Dressing an antibody for a ribosome-associated protein: interface substitutions, one mutant at a time

The surface this binder covers is a mixed patch. Strands offer a few greasy side chains among polar and charged ones, a proline-rich loop bulges beside them, a helix contributes two positive charges, and the chain's tail lies along the edge. The target is a Sigma-54 modulation protein-like ribosome-associated protein from Flavobacteriaceae, and the sequence shown may be one domain of it. The binder is an antibody Fv, with a heavy chain (H:) and a light chain (L:). Structures and outcomes alike are computed here, not measured.

Target: METIFEFVNIDKSENLEAFTQKKLNKLETKYDWIVRANIFFKRDENKKPNGYITEVRLSAPGPEIFAQSDENSFEASIAETTRDLDRQCEKRKAKMSTH
Starting design: VH: QVQLPESGPRLVKPSETLSLTCSVSGESINLLFQAWTWIRQHPGKGLEWIGNIYHKGFIFYSPSLKTRLTISIDTSKNQFYLRLNSATAADTAVYYCAREYYGTSRNKPQKRGLDVWGQGTTVTVSS VL: DIVMTQSPLSLPVTPGEPASISCRSSQSRLKRRGSHLFDWYLQKPGQSPQLLIYLGSYRDSGVPDRFSGSGSGTYFTLKISRVEAEDVGVYYCMQELDDLYTFGQGTKVEIK

A model of the two together, with the target as the first chain:
């Protein structure tokens, strides 16, 4: 799976990329049909103590799979977003046929 | 230019299998981010999505047709196929193949939608 | 089952006048952020369908700027600012929901 990270008006963090990549690698083990992930990290200071927003868009068979979470840390929003992606991928896998 | 001519028998007897071929020219059928799609149009009616096939042979079928429907791909011939078992008069239609691009990004929206269509082939199911 | 309802089903027009076609999904669902998996197609007489608008509002290559798409959620609109004679045909909306694609029943646009 190709991964593309974007830090929206915040400083790049290699630690967040590595943490997220580890979560996404686990997801790819379960769903080998995922082709690309676009990951966006955003900070909304008006939402303190929350406003640590992680958005992920998956390119896969079928329409785009989208998940987003707003939590009190990026690690928390990454974890919640990847759980949401897992639920959606499981539902899609159940509807998919193979040839 | 990408072209998607449909071909196959124009007359099918009831209870027999309706079989169609879409021949893809101008690009490889084995590209990532493309979906290869079947759509039909009943006489005097609108468009009906039948199903599509993705890389590695992943497929989505219309629920109303799924029990009779098989879509397949042959990358060596650059073709994909429609088989609809147990044909009835209700399957009489113009059948189209089409391409959809499904790769996308929030910050770089890529063209999506069924952007290349075949010319259509009429299949009549009749005794 | 998802039903896509277009309105009107028949739209007689005079060249130079505006036209508007709406499309409504029978299912309400949470808004998808940054994407509206919603297309508009035109089938001119005797031709295959052609893509006009994708992702709710983007014009396909070569589509005149007199065509515009808008909307969100369950309700989408196609507008033609000044109808031309070449715009006659049947217009279809299409939406993805739950990994399935559904077309509207079509709107026939014809010259009065």
């Amino acid at each position: 799976m190709e991964t593309i990270f974007e830090f929206v008006n915040i400083d790049k963090s290699e630690n967040l990329e590595a943490f997220t990549q580890k979560k996404l690698n686990k997801l790819e083990t379960k769903y080998d049909w995922i082709v690309r992930a676009n990951i966006f990290f955003k900070r909304d200071e008006n939402k303190k103590p929350n406003g640590y927003i992680t958005e992920v868009r998956l390119s896969a068979p079928g329409p785009e799979i989208f998940a987003q979470s707003d939590e009190n840390s990026f690690e928390a929003s990454i974890a919640e977003t990847t759980r949401d992606l897992d639920r959606q991928c499981e539902k899609r896998k159940a509807k998919m046929s193979t040839h | 230019q990408v072209q998607l001519p449909e071909s196959g028998p124009r007359l099918v007897k009831p209870s027999e299998t309706l079989s169609l071929t879409c021949s893809v020219s101008g690009e490889s059928i084995n590209l990532l981010f493309q979906a290869w799609t079947w759509i039909r149009q009943h006489p005097g009616k609108g468009l009906e999505w039948i199903g599509n096939i993705y890389h590695k042979g992943f497929i989505f079928y219309s629920p109303s047709l799924k029990t009779r429907l098989t879509i397949s791909i042959d990358t060596s011939k650059n073709q994909f196929y429609l088989r609809l078992n147990s044909a009835t008069a209700a399957d009489t239609a113009v059948y189209y193949c089409a391409r959809e691009y499904y790769g996308t990004s929030r910050n770089k929206p890529q063209k999506r939608g069924l952007d290349v269509w075949g010319q259509g082939t009429t299949v009549t199911v009749s005794s | 089952d998802i039903v896509m309802t277009q309105s009107p089903l028949s739209l007689p027009v005079t060249p130079g006048e505006p036209a508007s076609i709406s499309c409504r999904s029978s299912q309400s669902r949470l808004k998808r952020r940054g994407s509206h998996l919603f297309d508009w197609y035109l089938q001119k007489p005797g031709q295959s369908p052609q893509l006009l608008i994708y992702l709710g509002s983007y014009r396909d290559s070569g589509v005149p700027d007199r065509f515009s798409g808008s909307g969100s959620g369950t309700y989408f609109t196609l507008k033609i600012s000044r109808v031309e004679a070449e715009d006659v045909g049947v217009y279809y909306c299409m939406q993805e929901l739950d990994d399935l694609y559904t077309f509207g029943q079509g709107t026939k646009v014809e010259i009065k």

Residues are numbered sequentially along each chain shown, not by an antibody scheme. A residue with an H: or L: prefix belongs to the binder; one without a prefix belongs to the target.

In the starting model, the second heavy-chain loop (CDR-H2) does much of the covering. H:F58 reaches W33, P61, M96 and T98, H:I59 lines up with the tail at S97 and H99, and H:F60 lies over P61, R92, K95 and M96. H:F33 in CDR-H1 rests on V35 and R36. The long CDR-H3 runs over the strands, while the light chain touches the proline loop and the helix. Each mutant below is compared with the current lead, which at first is this starting design.

Would you kindly say whether the H:N107G/H:R112K mutant is a gain or a loss for binding?
Prediction: seemingly a loss, and a large one, so the starting design remains the current lead. Both positions are in CDR-H3. H:N107 hydrogen-bonds to E6 and lies against F40, while H:R112 only grazes P63 and E64. With both substitutions the model no longer settles on a confident arrangement. Glycine has no side chain to replace the asparagine's contacts, which may contribute, but the pair can't be separated here.

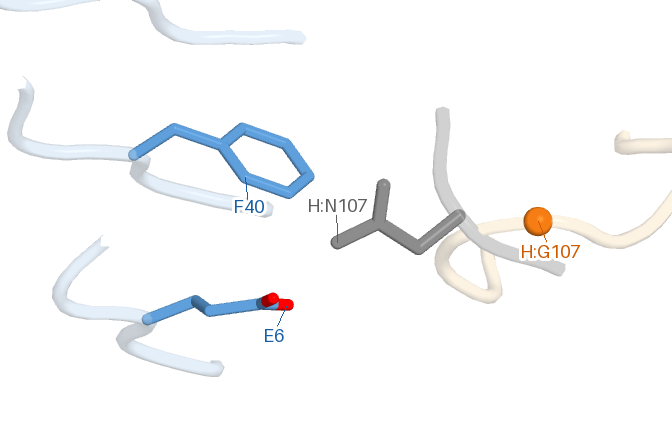
Close-up of H:N107G, with the old side chain gray, the new one orange, and target residues E6 and F40 blue. These views use one predicted model apiece and draw its polar contacts as dashes; the text follows the consensus of the predictions, so the two can differ.

Gain, loss or no change from H:T104S/L:L37Y?
Prediction: gain. This mutant becomes the current lead. H:T104, in CDR-H3, sits against E64; as serine, its backbone hydrogen-bonds to R36 and S59. L:L37, in CDR-L1, touches P63; as tyrosine, it keeps that contact, adds E64, and its side chain hydrogen-bonds to the E64 backbone. Tyrosine probably suits this spot because it offers both an aromatic face and a polar group, though the two substitutions arrive together and neither can claim the gain.

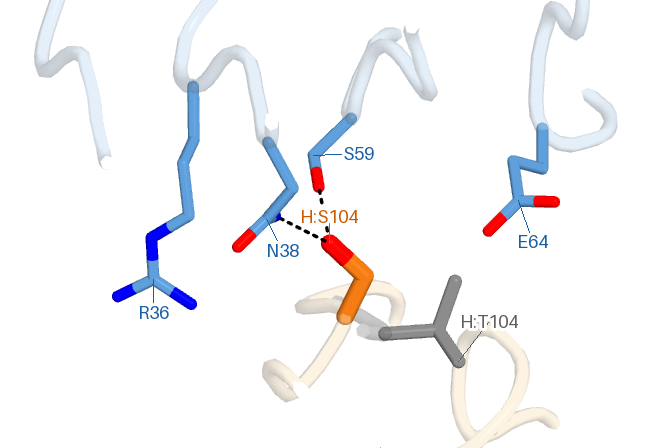
Close-up of H:T104S, with target residues R36, N38, S59 and E64.

How would you rate H:L32D: helps, hurts, or neutral?
Prediction: hurts. The current lead stays. Position 32 is in CDR-H1, where the leucine lies against V35. The aspartate is modelled against the same valine, so the contact survives but its character changes. A likely reason is that a charged side chain is a poor partner for a greasy one.

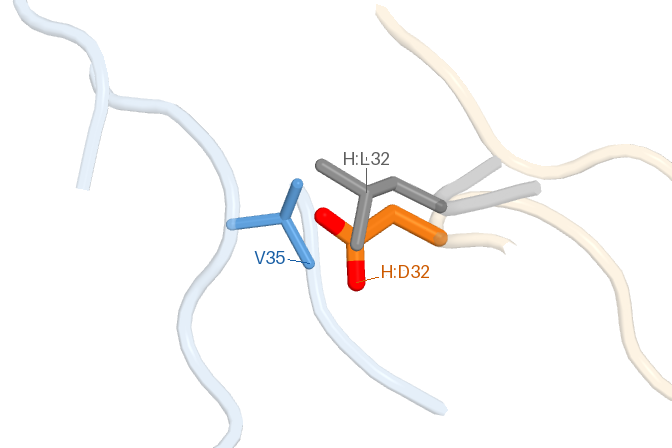
Close-up of H:L32D beside target residue V35.

Is the H:I59R mutant a gain or a loss for binding, in your view?
Prediction: seemingly a loss, again a large one, and the substitution is not kept. H:I59, in CDR-H2, pairs backbone to backbone with S97 while its side chain covers S97 and H99. With arginine, the predicted complex loses any dependable placement, so there are no new contacts to read. A long, charged side chain is probably a bad replacement for a compact greasy one here.

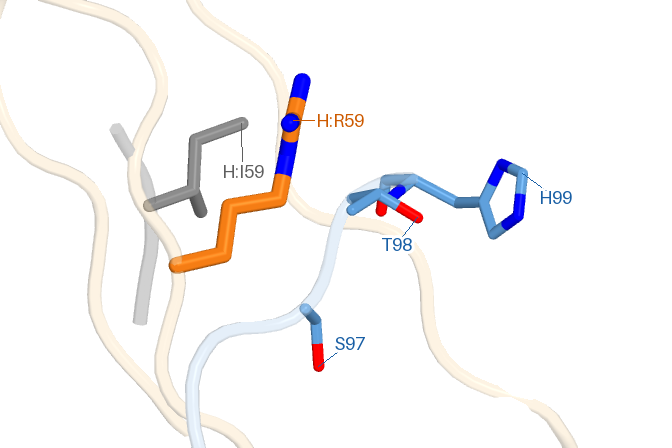
Close-up of H:I59R, with target residues S97, T98 and H99.

Gain, loss or no change from H:F58L?
Prediction: loss. The current lead is unchanged. H:F58, in the middle of CDR-H2, lies on W33, M96 and T98. Leucine still reaches W33 and M96 and picks up P61, but lets go of T98. Nearby, H:G57 loses its backbone pairing with H99, H:F33 leaves R36, and H:Y54 swaps its hydrogen bond to the G62 backbone for simple contact with G62. Leucine is smaller than phenylalanine and not aromatic, which may be why it holds this patch less well.

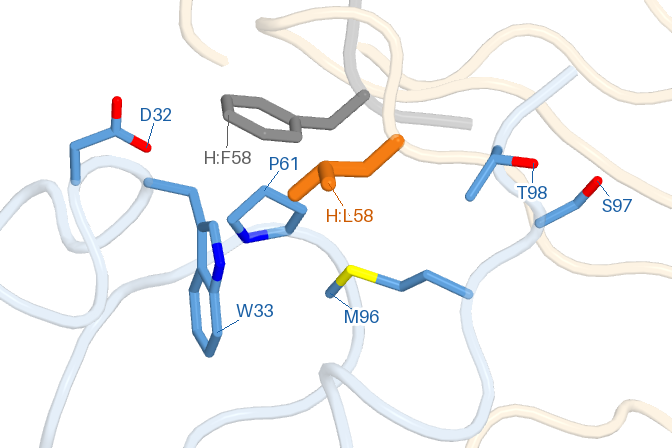
Close-up of H:F58L, with target residues D32, W33, P61, M96, S97 and T98.

Now rate H:Y54H/H:Q110H: helps, hurts, or neutral?
Prediction: hurts. Neither substitution is carried forward. H:Y54, in CDR-H2, touches P61 and hydrogen-bonds to the G62 backbone; histidine keeps the proline and loses the bond. H:Q110, in CDR-H3, hydrogen-bonds to the E64 backbone and lies against E64; histidine there makes only faint contact. H:Y102 gains P61, evidently not enough to compensate. The lost hydrogen bonds are a plausible cause, but the blame can't be divided.

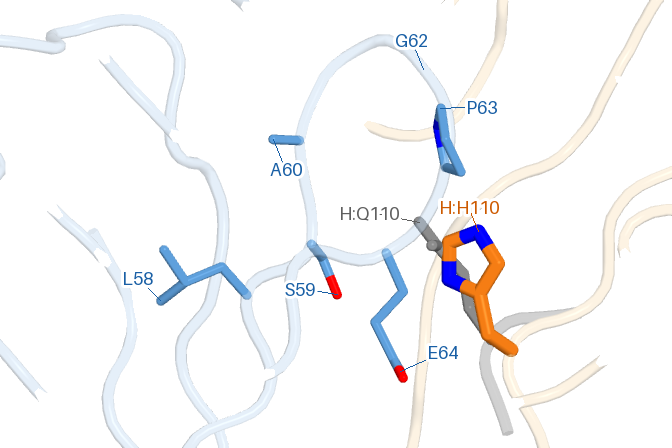
Close-up of H:Q110H, with target residues L58, S59, A60, G62, P63 and E64.

Would you call the H:F58L/H:Y102S mutant a gain or a loss?
Prediction: seemingly a loss, and a large one, leaving the current lead in place. H:F58L returns, now with a substitution in CDR-H3, where H:Y102 lies over A60. The model finds no dependable arrangement for the pair. Since H:F58L alone is a plainer loss against the same lead, H:Y102S seems to add harm, perhaps because serine is too small to cover what tyrosine covers.

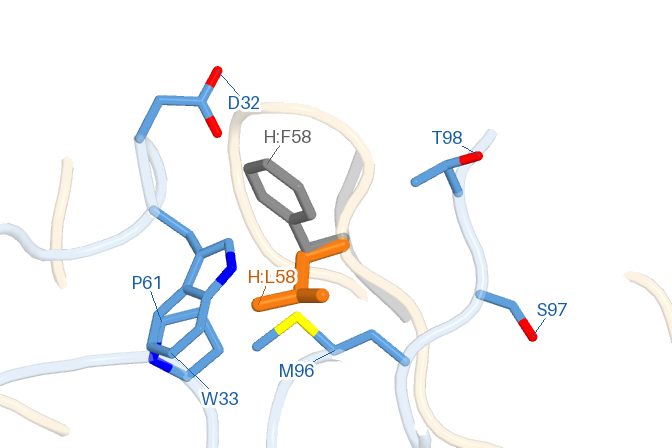
Close-up of H:F58L from this double mutant, laid onto the earlier design's pose, with target residues D32, W33, P61, M96, S97 and T98.

Gain, loss or no change from H:F58Y?
Prediction: gain. H:F58Y joins the current lead. The tyrosine keeps everything the phenylalanine has, lying on W33, M96 and T98, and adds a hydrogen bond to D32. The likely reason is simple: the aromatic ring is retained, and a polar group now meets a polar neighbor.

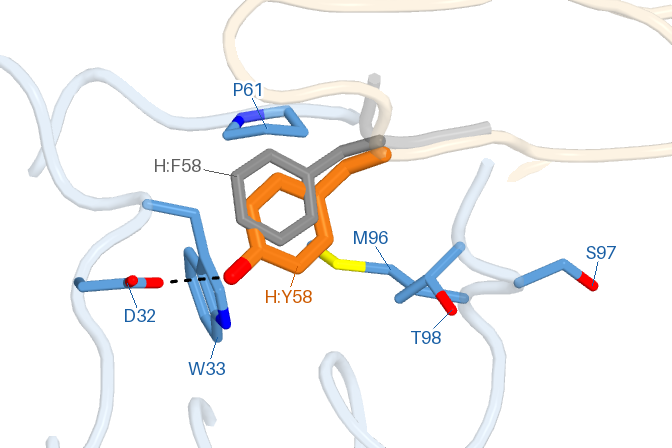
Close-up of H:F58Y, with target residues D32, W33, P61, M96, S97 and T98.

What about H:G103I/H:R106V: helps, hurts, or neutral?
Prediction: neutral. The current lead stays as it is. Both positions are in CDR-H3. H:G103 barely meets R36 and S59, whereas isoleucine lies on V35 and R36. H:R106 touches I4 and forms a salt bridge with E6; valine gives those up for N38 and F40. Elsewhere, H:F33 loses R36 and H:H55 loses V35. New greasy contact may roughly offset the lost charge pairing, but either substitution could be masking the other.

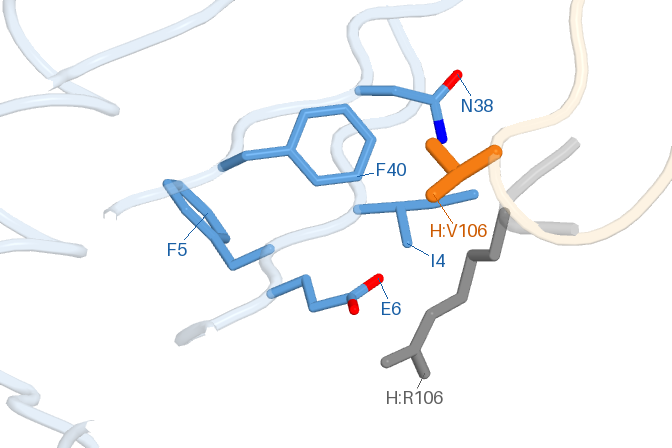
Close-up of H:R106V, with target residues I4, F5, E6, N38 and F40.

In your view, is the H:N107G/L:D99V mutant a gain or a loss for binding?
Prediction: seemingly a gain, and both substitutions enter the current lead. By now H:N107 has no steady contact with the target, so glycine has none to lose. L:D99, in CDR-L3, has salt bridges with R92 and K95; valine gives them up but still lies against both residues, while neighboring L:D98 takes up a salt bridge with K95. That replacement pairing may soften the loss of charge, but the contacts don't show why the mutant should come out ahead, or which substitution matters.

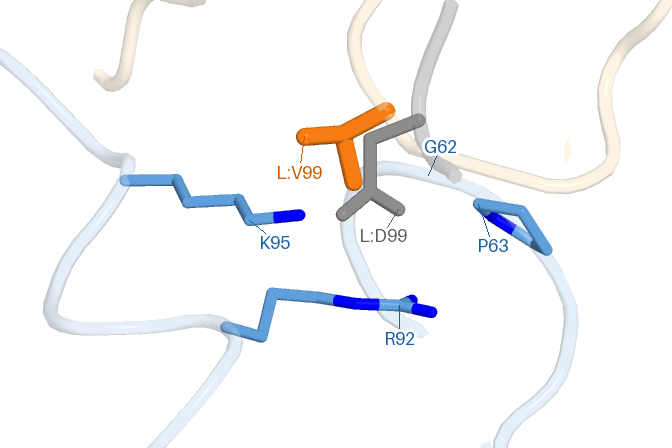
Close-up of L:D99V, with target residues G62, P63, R92 and K95.

Gain, loss or no change from L:R32P?
Prediction: gain. L:R32P becomes part of the current lead. L:R32 sits in CDR-L1 and only brushes E64 and F66; the proline has no steady contact at all. The modelled contacts therefore don't explain the improvement. Proline is stiffer than arginine, and a steadier loop is one possibility, but no more than that.

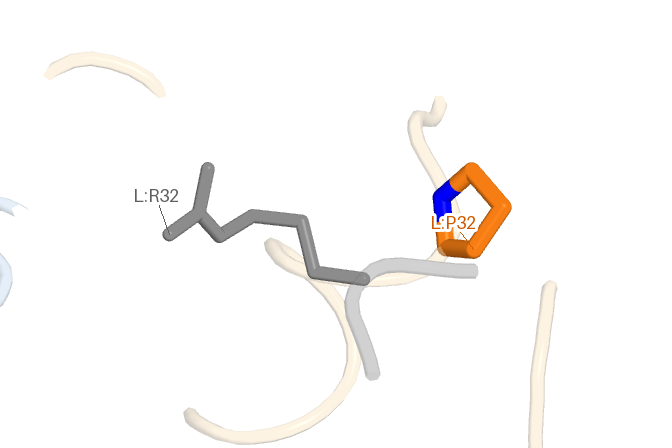
Close-up of L:R32P, with the old binder laid onto the new pose; no target residue is close enough to be drawn.

How do you rate H:P109Y: helps, hurts, or neutral?
Prediction: hurts. The current lead keeps its proline. Position 109 is in CDR-H3 and has no steady target contact before or after, so any effect must be indirect. H:Y102 gains P61 and H:S104 gains a hydrogen bond to S59, but the H:S104 backbone loses its bond to N38 and H:R106 leaves I4. The larger side chain may disturb how the loop sits.

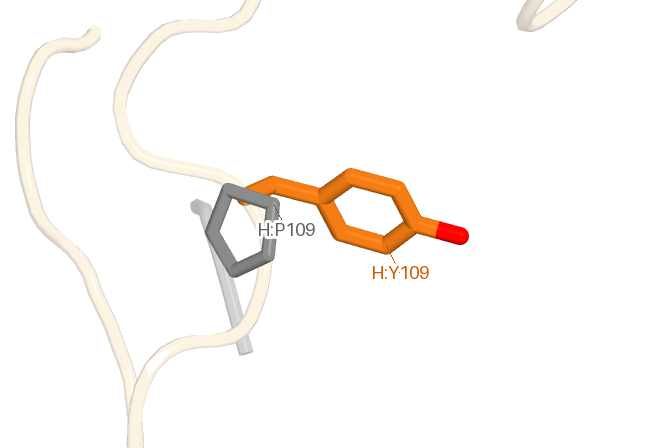
Close-up of H:P109Y, where no target residue is close enough to be drawn.

Is H:F33V/L:V99M a gain or a loss, would you say?
Prediction: seemingly a loss, and a large one; neither substitution is kept. H:F33, in CDR-H1, lies on V35 and R36, while valine scarcely reaches V35. In CDR-L3, L:V99 and its methionine replacement touch the same three residues, P63, R92 and K95. The backbones of H:S104 and H:R106 also lose their hydrogen bonds to N38. The contacts point toward the smaller side chain at H:33 as the problem, though only a separate test could confirm it.

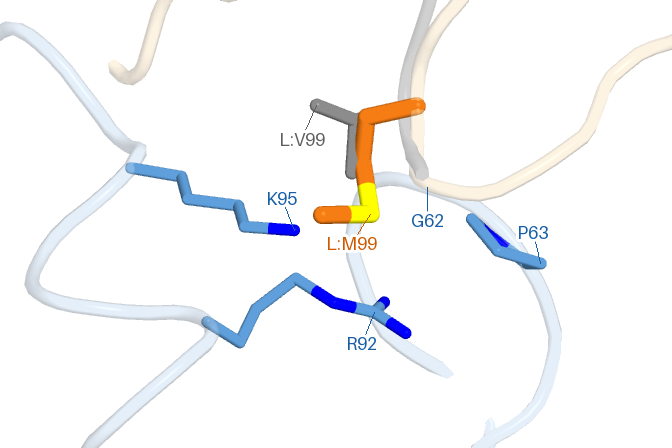
Close-up of L:V99M, with target residues G62, P63, R92 and K95.

Gain, loss or no change from H:I59T?
Prediction: loss, and a large one. The isoleucine stays in the current lead. Threonine preserves the backbone pairing with S97 and even adds a side-chain hydrogen bond to the S97 backbone, but the side-chain coverage of S97, T98 and H99 disappears. In CDR-H3, H:Y102 leaves V35, and the H:S104 backbone loses its bonds to N38 and S59. Threonine is smaller and more polar than isoleucine, so lost greasy contact is the likely reason.

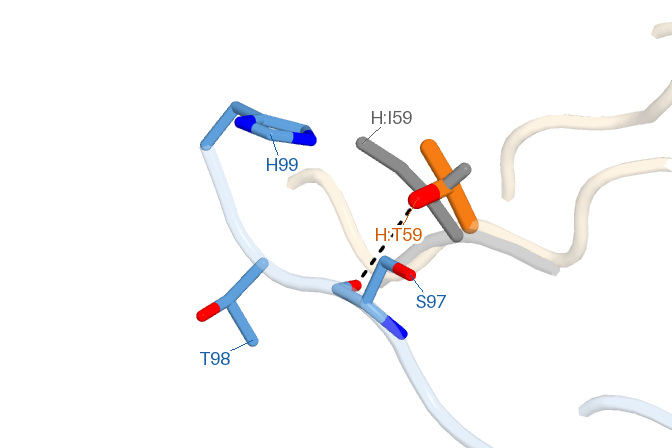
Close-up of H:I59T, with target residues S97, T98 and H99.

Rate H:L32F/H:F60Y: helps, hurts, or neutral?
Prediction: hurts. The current lead stands. In CDR-H1, phenylalanine at 32 touches V35 just as leucine does. In CDR-H2, tyrosine at 60 keeps P61, R92, K95 and M96 and adds a hydrogen bond to the P61 backbone. H:Y102 gains P61 as well. Nothing in these contacts accounts for the loss, and the pair leaves open which substitution causes it.

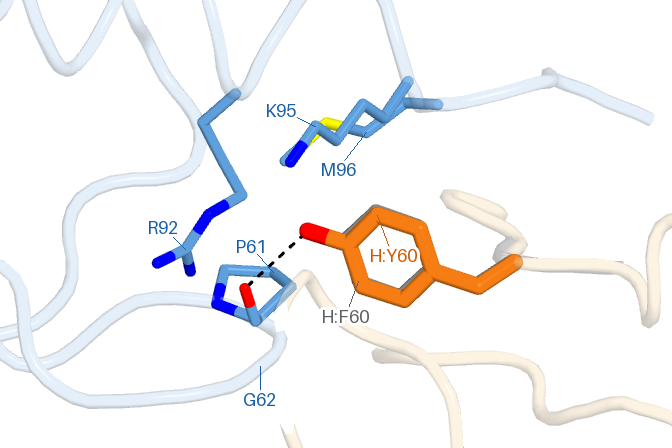
Close-up of H:F60Y, with target residues P61, G62, R92, K95 and M96.

Would the H:P109Y/L:F38L mutant be a gain or a loss for binding?
Prediction: seemingly a loss, so neither substitution is adopted. H:P109Y appears again, now with a CDR-L1 substitution, and neither position has steady target contact before or after. L:R33 gains R57 and a salt bridge with E64, and H:Y102 gains P61. Against that, the H:S104 backbone loses its bonds to R36 and N38, and H:R106 leaves I4. H:P109Y is a loss on its own too, so it may account for this one; the effect of L:F38L remains unknown.

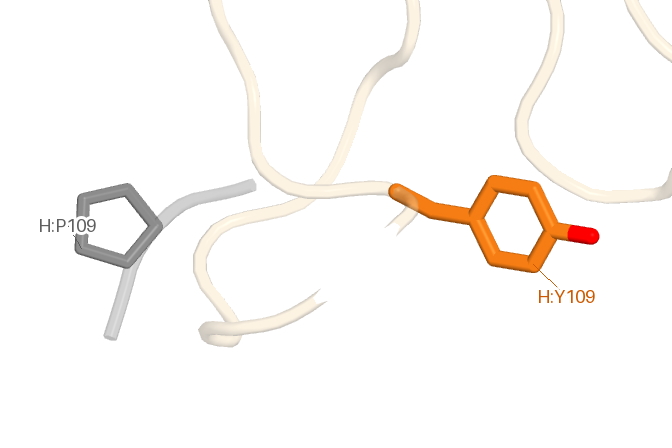
Close-up of H:P109Y from this double mutant, with the old binder laid onto the new pose; no target residue is close enough to be drawn.

Gain, loss or no change from H:H55F?
Prediction: loss. The histidine stays in the current lead. H:H55, in CDR-H2, lies on W33 and P61, and its side chain hydrogen-bonds to the W33 backbone. Phenylalanine keeps both contacts and adds V35, but cannot make that bond. The backbones of H:S104 and H:R106 also lose their bonds to N38. Here the polar group probably matters more than extra greasy contact.

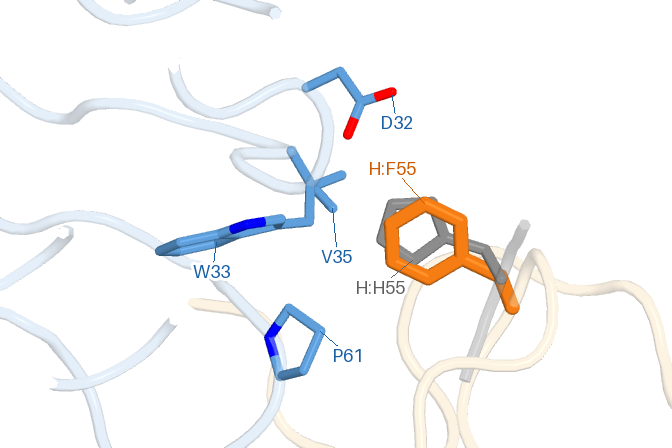
Close-up of H:H55F, with target residues D32, W33, V35 and P61.

And H:G103D: helps, hurts, or neutral?
Prediction: hurts. The glycine stays. At this CDR-H3 position, glycine barely meets S59, while aspartate forms a salt bridge with R36. On paper that looks attractive, yet H:Y102 loses V35 and the mutant falls behind. The contacts explain this only in part; a new charge pair may simply cost more than it returns.

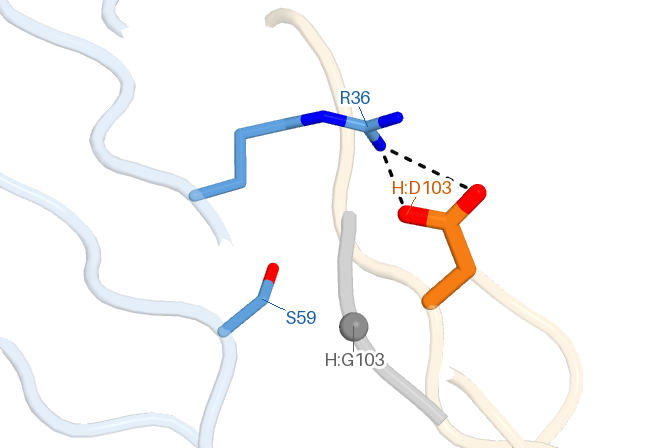
Close-up of H:G103D, with target residues R36 and S59.

The best design overall is therefore the lead reached with L:R32P. It carries H:T104S, L:L37Y, H:F58Y, H:N107G, L:D99V and L:R32P, and is predicted to be far better than the starting design. Whether it really binds is unknown.

Final design: VH: QVQLPESGPRLVKPSETLSLTCSVSGESINLLFQAWTWIRQHPGKGLEWIGNIYHKGYIFYSPSLKTRLTISIDTSKNQFYLRLNSATAADTAVYYCAREYYGSSRGKPQKRGLDVWGQGTTVTVSS VL: DIVMTQSPLSLPVTPGEPASISCRSSQSRLKPRGSHYFDWYLQKPGQSPQLLIYLGSYRDSGVPDRFSGSGSGTYFTLKISRVEAEDVGVYYCMQELDVLYTFGQGTKVEIK

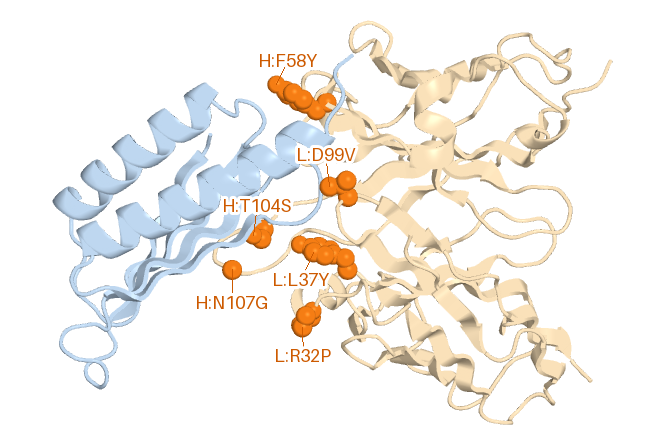
The whole final complex, target pale blue and binder pale orange, with the side chains that differ from the start as orange spheres.

What does this target want from a binder? The predictions favor a CDR-H2 that stays greasy and aromatic, with polar groups where the target can meet them. H:59 carries the clearest lesson: isoleucine against the tail at S97 to H99, since both arginine and threonine are large predicted losses. H:58 wants an aromatic ring over W33, M96 and T98, best as tyrosine, which also reaches D32; leucine falls short. H:55 favors histidine, which can bond to the W33 backbone, over phenylalanine.

Around V35, the predictions favor leucine at H:32 and disfavor aspartate. Phenylalanine at H:33 looks valuable, and so does tyrosine at H:54 and H:102, but the evidence for those three comes from paired substitutions. In CDR-H3, it seems wise to leave the proline at H:109 alone and to avoid aspartate at H:103, even though it finds a charge partner. On the light chain, tyrosine at L:37 beside P63 and E64, and valine at L:99 beside R92 and K95, both belong to improved mutants, with credit shared. Proline at L:32 is favored on its own, for reasons the contacts don't reveal.

The broader caution is that an added hydrogen bond or salt bridge is not a gain in itself. In these predictions it helps most clearly at H:58, where the existing greasy contact is kept, and it fails to rescue H:59, where that contact is lost.